Side-chain changes in a minibinder against a Clostridium DUF1569 protein

The site on this DUF1569 domain-containing protein from Clostridium poses a mixed chemical problem. Hydrophobic side chains line a helical stretch, with lysines and loops close by, so a binder has to cover nonpolar surface while accommodating charges and exposed backbone. All structures and changes in binding described here are computed, and none is measured.

Target sequence: MDKKLLKLYSLEEAKKELLNISKSNKVEAPIWSLYKILVHCSQTIEYSMEGYPKLKPKFIQITVGKIAIKKFLKQGFMKHSLTAPVPDAPVIPNEGDVVKAMQKLIFSIDKFLGYKSDLYPHLLFGKLTKSNYDKYFAMHIADHLSELNY

Starting binder, a helical minibinder of 78 residues: MTDEELLREVRRLFRREKLLLLKIFANMDEEEARAVAATRPGTAEARNAASNLERAREIDAAFERFMRRLRRALRRRR

The two are predicted to dock like this:
């Protein structure tokens, strides 16, 4: 079965797709477990509000990072390594409470959407507006969810 | 560490990070992209490879601008 390109243009759309997954009786996760995907995506969103634990050097952010995020924003989707953890983030176990991980991810999304303070720079892309973070998180979630069958 | 050693180390780190990120985001390196563009012109694969090569040139140009600023900053330190 061909892996379908899943496009999500906002975190609001991402929430709806996550709800569809939570209602499914069968979720096949051939790369990372569903639990690990949900915790990883939550970490990524939370770090925009707390600060990423390790940043790429600034000269990498203003070269590789800047050009990569411009490409993703222009095309409306991203492809990336689906096994790359957030550098120096706590290690995520292979198994855990999927229901609680989903609840945490939804909570992180809602917290971000209502967040009114200045956001921290992304580890690779550097400073992003709230609107561009929203789009990036949607694309990032979509890329991880695209590997699932549900 | 001398200025010259710093500049060499910065360039070495850039090349490593660029290679890693192009493989992650483009799923091919520059050599692969050149081969595809040369051997299969007019295909969607060749267009994607050309886009990746354009990206790589943009990244290199941005890095060379950074290197010029860094060299100027190091000279002003004296």
């Amino acid at each position: 079965m061909d892996k379908k390109l899943l496009k999500l243009y906002s975190l609001e759309e991402a929430k709806k797709e996550l709800l569809n997954i939570s209602k499914s009786n069968k979720v096949e996760a051939p790369i990372w477990s569903l639990y690990k995907i949900l915790v990883h995506c939550s970490q990524t969103i939370e770090y925009s509000m707390e600060g990423y634990p390790k940043l790429k050097p600034k000269f990498i952010q203003i070269t590789v990072g800047k050009i990569a995020i411009k490409k993703f924003l222009k095309q409306g989707f991203m492809k990336h390594s689906l096994t790359a953890p957030v550098p120096d983030a706590p290690v995520i176990p292979n198994e855990g409470d999927v229901v609680k991980a989903m609840q945490k991810l939804i909570f992180s999304i809602d917290k971000f959407l209502g967040y009114k303070s200045d956001l921290y720079p992304h580890l690779l892309f550097g400073k992003l507006t709230k609107s561009n973070y929203d789009k990036y998180f949607a694309m990032h979630i979509a890329d991880h969810l695209s590997e699932l069958n549900y | 560490m001398t200025d010259e050693e710093l500049l060499r180390e910065v360039r070495r780190l850039f090349r490593r990070e660029k290679l890693l990120l192009l493989k992650i985001f483009a799923n091919m390196d520059e050599e692969e992209a050149r081969a595809v563009a040369a051997t299969r012109p007019g295909t969607a694969e060749a267009r994607n490879a050309a886009s990746n090569l354009e990206r790589a040139r943009e990244i290199d140009a941005a890095f060379e601008r950074f290197m010029r600023r860094l060299r100027r900053a190091l000279r002003r330190r004296r």

The starting binder faces the target with helices 1 and 3. Each step mutates the parent, meaning the best design so far, and is compared with it.

Step 1. With F to H at position 63 and F to E at position 66 installed, the binder is predicted to be far inferior. In the parent, both helix 3 rings rest on target F59, with F63 also meeting T63 and F66 meeting I62. The variant cannot be placed reliably. Polar replacements probably suit this nonpolar patch poorly, though this step cannot divide the blame.

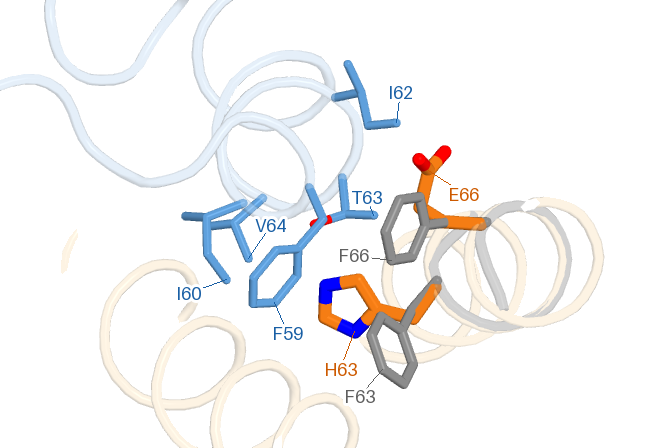
F63H and F66E laid onto the parent's pose near target F59, I62 and T63, with old side chains gray, new ones orange and target residues blue. Each close-up shows one of several predicted models, with close polar atoms joined by dashes; the discussion ignores those that don't recur across predictions.

Step 2. What F to M at position 25 does to predicted binding is reduce it sharply. Binder F25, on helix 1, lies against target A68 and F72, while the methionine variant has no dependable pose. A flexible chain may fill this space less well than the ring.

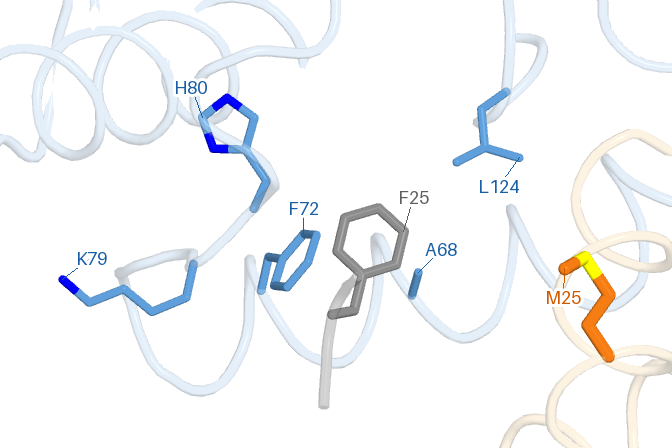
F25M laid onto the parent's pose, with target A68, F72, H80 and L124.

Step 3. Modelled binding after N to G at position 27 is about the same. Neither residue makes a lasting target contact from this binder loop, which fits the neutral result, although binder R55 leaves target I67. The mutation is not kept.

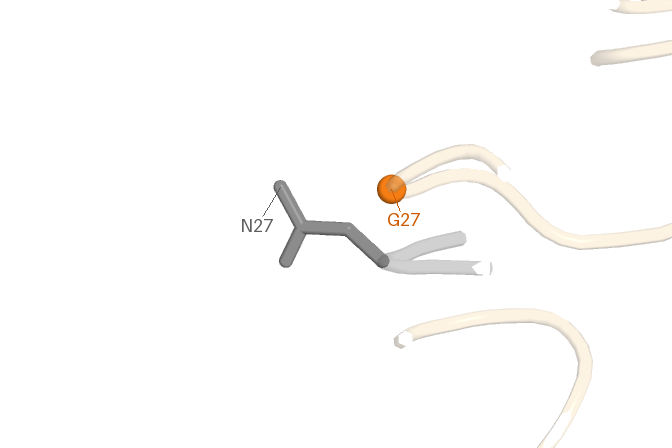
N27G, with no target residue near enough to draw.

Step 4. With E to M at position 17, the binder is expected to be much poorer. Binder E17, on helix 1, lies against target K56 and I60 and forms a salt bridge with the lysine. No convincing complex emerges with methionine, which offers nonpolar surface but cannot pair with a charge, a likely reason for the drop.

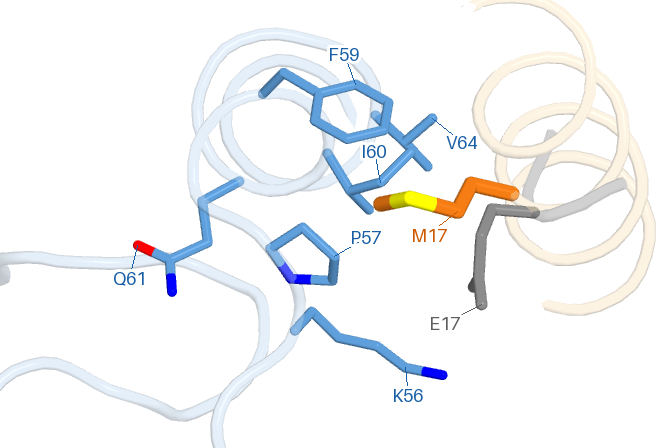
E17M overlaid on the parent's pose, with target K56, F59 and I60.

Step 5. The F to D mutation at position 14 greatly reduces computed binding. The helix 1 ring covers target V64, and the aspartate variant finds no reliable placement. A short carboxylate presumably leaves the valine uncovered and is costly to strip of water.

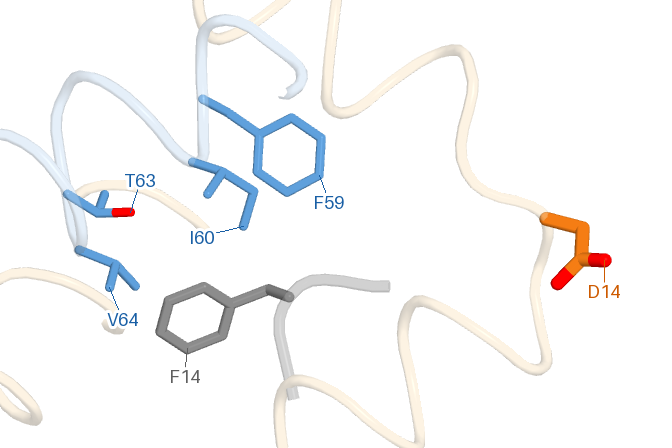
F14D overlaid on the parent's pose, with target I60, T63 and V64.

Step 6. Predicted binding after E to W at position 58 is weaker. Binder E58, on helix 3, leans on target I67, but the variant's pose is uncertain. Tryptophan might seem a good partner for isoleucine, yet its bulk may be hard to accommodate here.

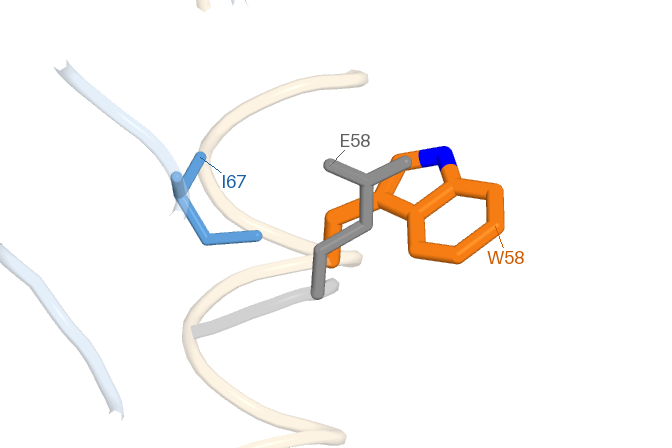
E58W beside target I67.

Step 7. With F to H at position 63 installed alone, the binder is predicted to be far inferior. The parent's ring contacts target F59 and T63, and the variant has no trustworthy pose. This half of step 1 is thus enough for a large loss, suggesting that a smaller, more polar ring cannot stand in for phenylalanine.

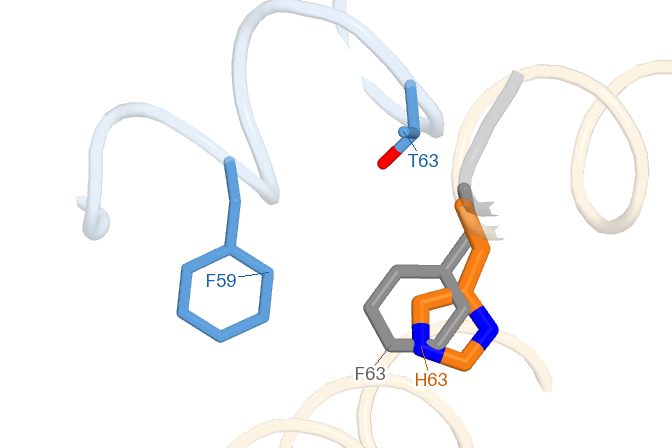
F63H laid onto the parent's pose, with target F59 and T63.

Step 8. What K to L at position 23 does to modelled binding is reduce it. This helix 1 lysine has no persistent contact with the target, and the leucine variant cannot be positioned with confidence. The contacts do not explain the loss.

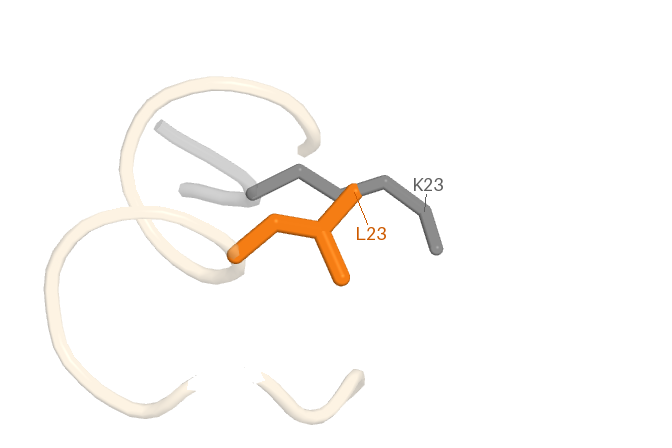
K23L, with no target residue within drawing distance.

Step 9. Computed binding after F to D at position 66 is much weaker. Binder F66 covers target F59 and I62, whereas the aspartate variant has no well-defined pose. As with glutamate in step 1, an acid is probably a poor neighbor for these hydrocarbon side chains.

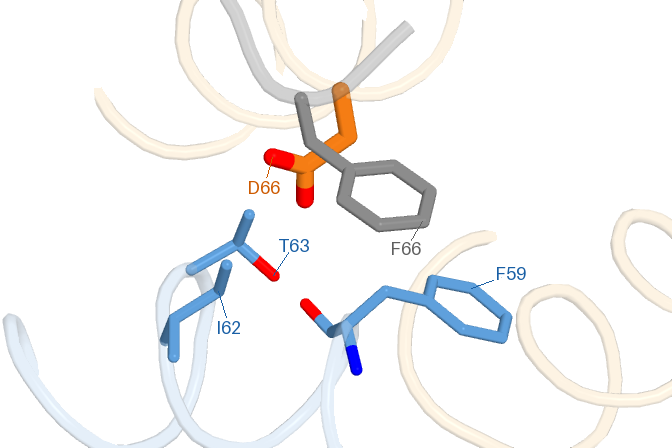
F66D laid onto the parent's pose, with target F59, I62 and T63.

Step 10. With A to R at position 62, the binder is expected to be much poorer. The alanine methyl on helix 3 sits against target T63, and no reliable complex is obtained with arginine. The helices may approach too closely here for a long, charged side chain. The starting design remains the parent.

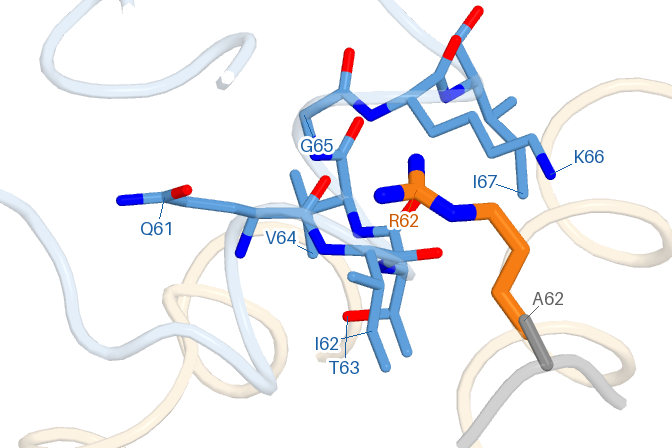
A62R overlaid on the parent's pose, with target T63, K66 and I67.

Step 11. The R to L mutation at position 55 improves predicted binding. From helix 3, leucine contacts target I67 and K71 just as arginine does, and binder S51 gains a hydrogen bond to K71. Leucine plausibly preserves the nonpolar packing while removing a positive charge beside the lysine. This variant becomes the parent.

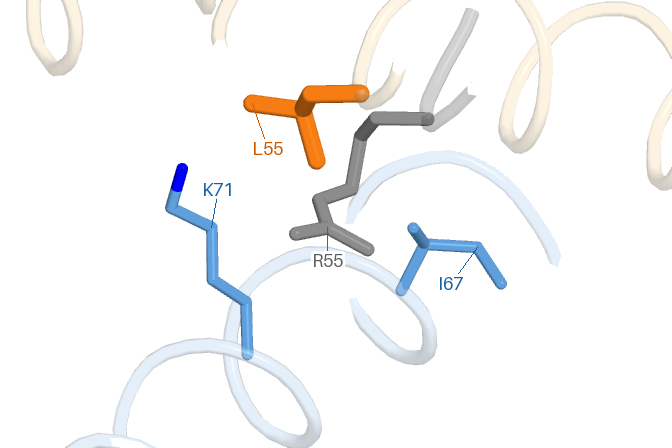
R55L with target I67 and K71.

Step 12. Modelled binding after F to Y at position 25 is stronger. In the current parent, binder F25 sits among target F72, H80, L124 and F125. Tyrosine keeps F72, L124 and F125 and exchanges H80 for M78, while binder N27 takes up contact with H80. The hydroxyl makes no identified hydrogen bond, so the gain may come from how the ring is seated. Y25 is carried forward.

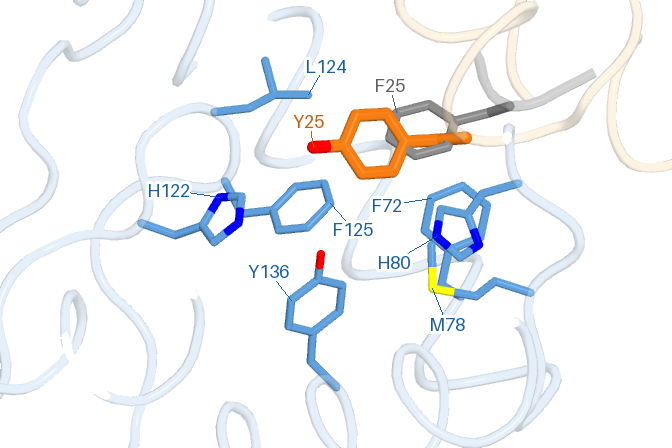
F25Y among target F72, M78, H80, L124 and F125.

Step 13. With E to S at position 17 installed, the binder is predicted to be far inferior. Serine still touches target I60 but loses both the packing and the salt bridge with K56, and binder F63 parts from target F59. Together with step 4, this points to the charge pair as the feature that matters.

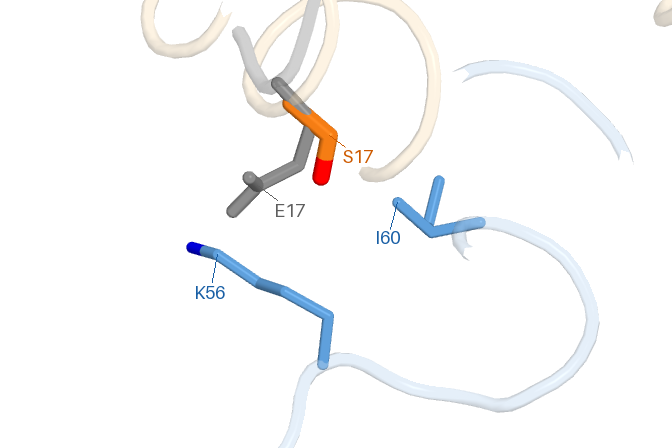
E17S with target K56 and I60.

Step 14. What Y to I at position 25 does to computed binding is essentially nothing. Isoleucine keeps target F72 and adds K71, giving up M78, L124 and F125. Binder I24 loses its backbone hydrogen bond with target S81 and its contact with A84, and replaces binder N27 against target H80. Binder E58 and F63 gain contacts with target I67 and T63, respectively. The gains seem to offset the losses, and the parent keeps Y25.

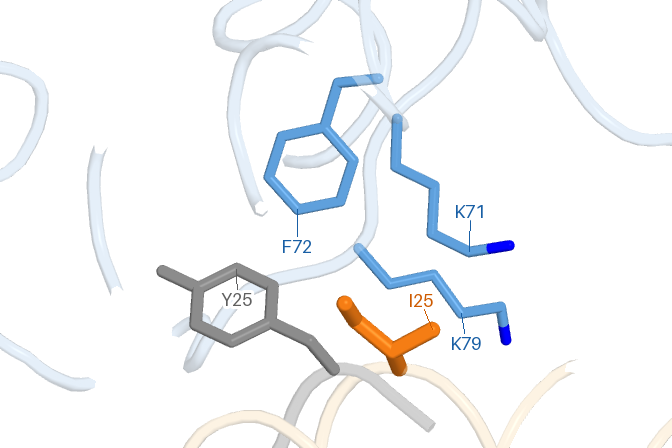
Y25I, with the parent laid onto the new pose, near target K71, F72 and K79.

Step 15. Predicted binding after N to S at position 27 is about the same. The binder loop trades its contact with target H80 for hydrogen bonds to the backbone of K79, from both the serine's main chain and its side chain. The exchange appears even, perhaps because these polar groups must give up water to pair. N27 stays.

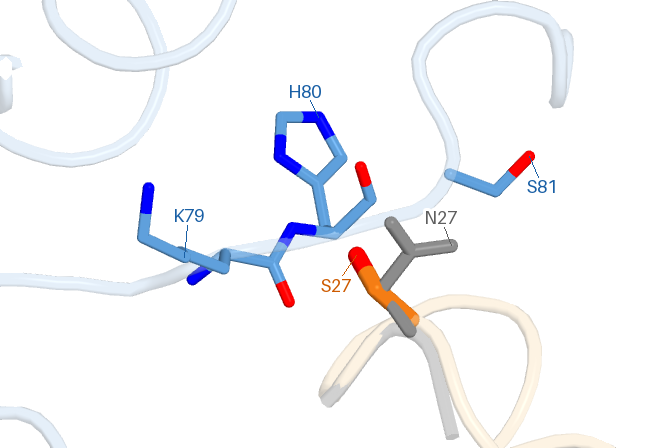
N27S with target K79, H80 and S81.

Step 16. With N to R at position 48 and N to D at position 52, the binder is expected to be poorer. On helix 3, N48 has no lasting target contact and N52 only grazes target K71; neither replacement engages the target steadily. Binder I24 loses its backbone bond with target S81 and its contact with A84, resting instead on H80 and S81, while binder Y25 trades target L124 for K79. The harm may be indirect, and it cannot be assigned to either mutation.

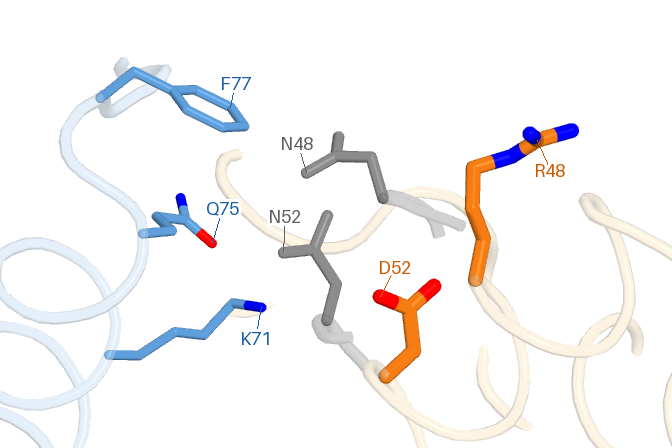
N48R and N52D with target K71, Q75 and F77.

Step 17. The N to G mutation at position 27 improves modelled binding. In place of asparagine's contact with target H80, glycine forms a main-chain hydrogen bond with K79. Binder Y25 exchanges target M78 for H122, binder F66 gains target T63, and binder F63 loses target F59. The same mutation is neutral in step 3, but with L55 and Y25 present the loop now reaches the target. Serine also bonds to K79 without a benefit, so glycine's backbone freedom may allow that bond with less strain. G27 joins the parent.

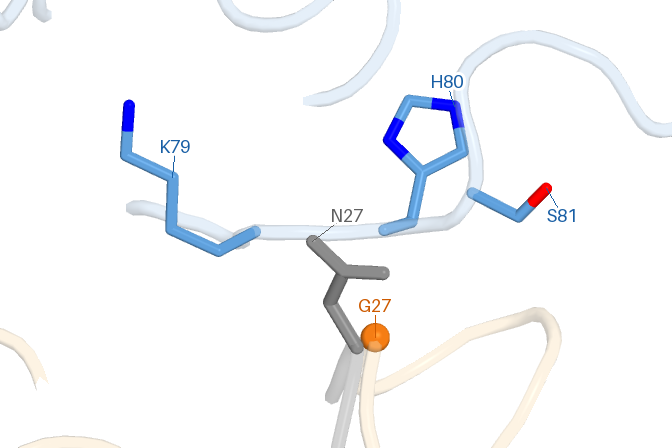
N27G with target K79, H80 and S81.

Step 18. Computed binding after I to F at position 59 is weaker. Both side chains reach target V64 and I67 from helix 3. Elsewhere, binder G27 loses its bond to target K79, binder L55 leaves target I67, and binder Y25 shifts from target H122 to M78. Binder F14 and I24 do gain contacts with target I60 and S81, respectively. The larger ring probably nudges the interface out of its better alignment.

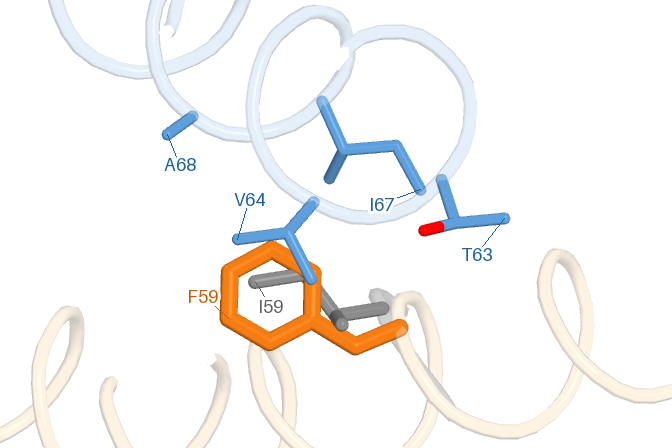
I59F with target T63, V64, I67 and A68.

Step 19. With L to I at position 13 and L to A at position 21 installed, the binder is predicted to be far superior. On helix 1, I13 keeps target F59 and adds I60. L21 presses against target V64, A68 and L124, whereas A21 only brushes V64 and L124. Binder F14, Y25 and F63 gain contacts with target I60, M78 and F59, respectively. Less bulk at 21 may let the helix settle, or isoleucine may fit better at 13, but neither is tested alone. Both are kept.

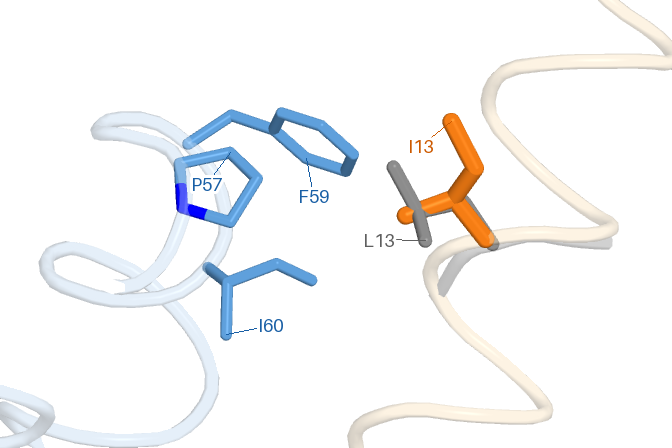
L13I with target P57, F59 and I60.

The best design overall is the step 19 variant, which carries L13I, L21A, F25Y, N27G and R55L. It is predicted to bind far better than the start, and its interface is modelled with confidence.

Final sequence: MTDEELLREVRRIFRREKLLALKIYAGMDEEEARAVAATRPGTAEARNAASNLELAREIDAAFERFMRRLRRALRRRR

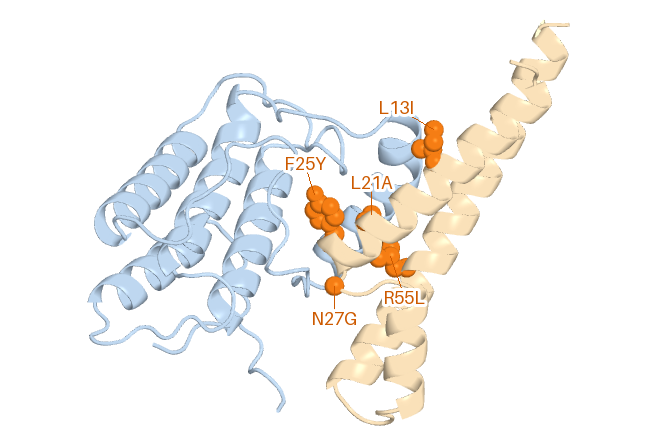
The whole final complex, with the target pale blue, the binder pale orange and side chains that differ from the start as orange spheres.

For this target, the predictions favor a hydrophobic face over the helical stretch from F59 to F72. Binder V10, I13, F14, F63 and F66 cover the end around target F59 to V64, while A62, I59 and L55 continue toward I67 and K71. Phenylalanine is preferred to the polar replacements tried at 14, 63 and 66, and leucine to arginine at 55. Fit appears to count for more than bulk: alanine is favored at 62, isoleucine at 59, and A21 in combination with I13.

Around that face, the predictions favor glutamate at binder position 17 to pair with target K56, and tyrosine at 25 against target F72 and the nearby loops, with isoleucine about as good. Glycine suits position 27 once the loop can reach the backbone of target K79. Hydrogen bonds from binder I24 to the backbone of target S81 and from binder S51 to target K71 also appear in the model, though neither position is varied.

The predictions argue against acids at binder positions 14 and 66, histidine at 63, loss of the charge at 17, and the bulkier residues tried at 58, 59 and 62. Methionine at 25 fares poorly in the starting design. K23L and the N48R and N52D pair also lower predicted binding, so positions with little target contact cannot be assumed free to change.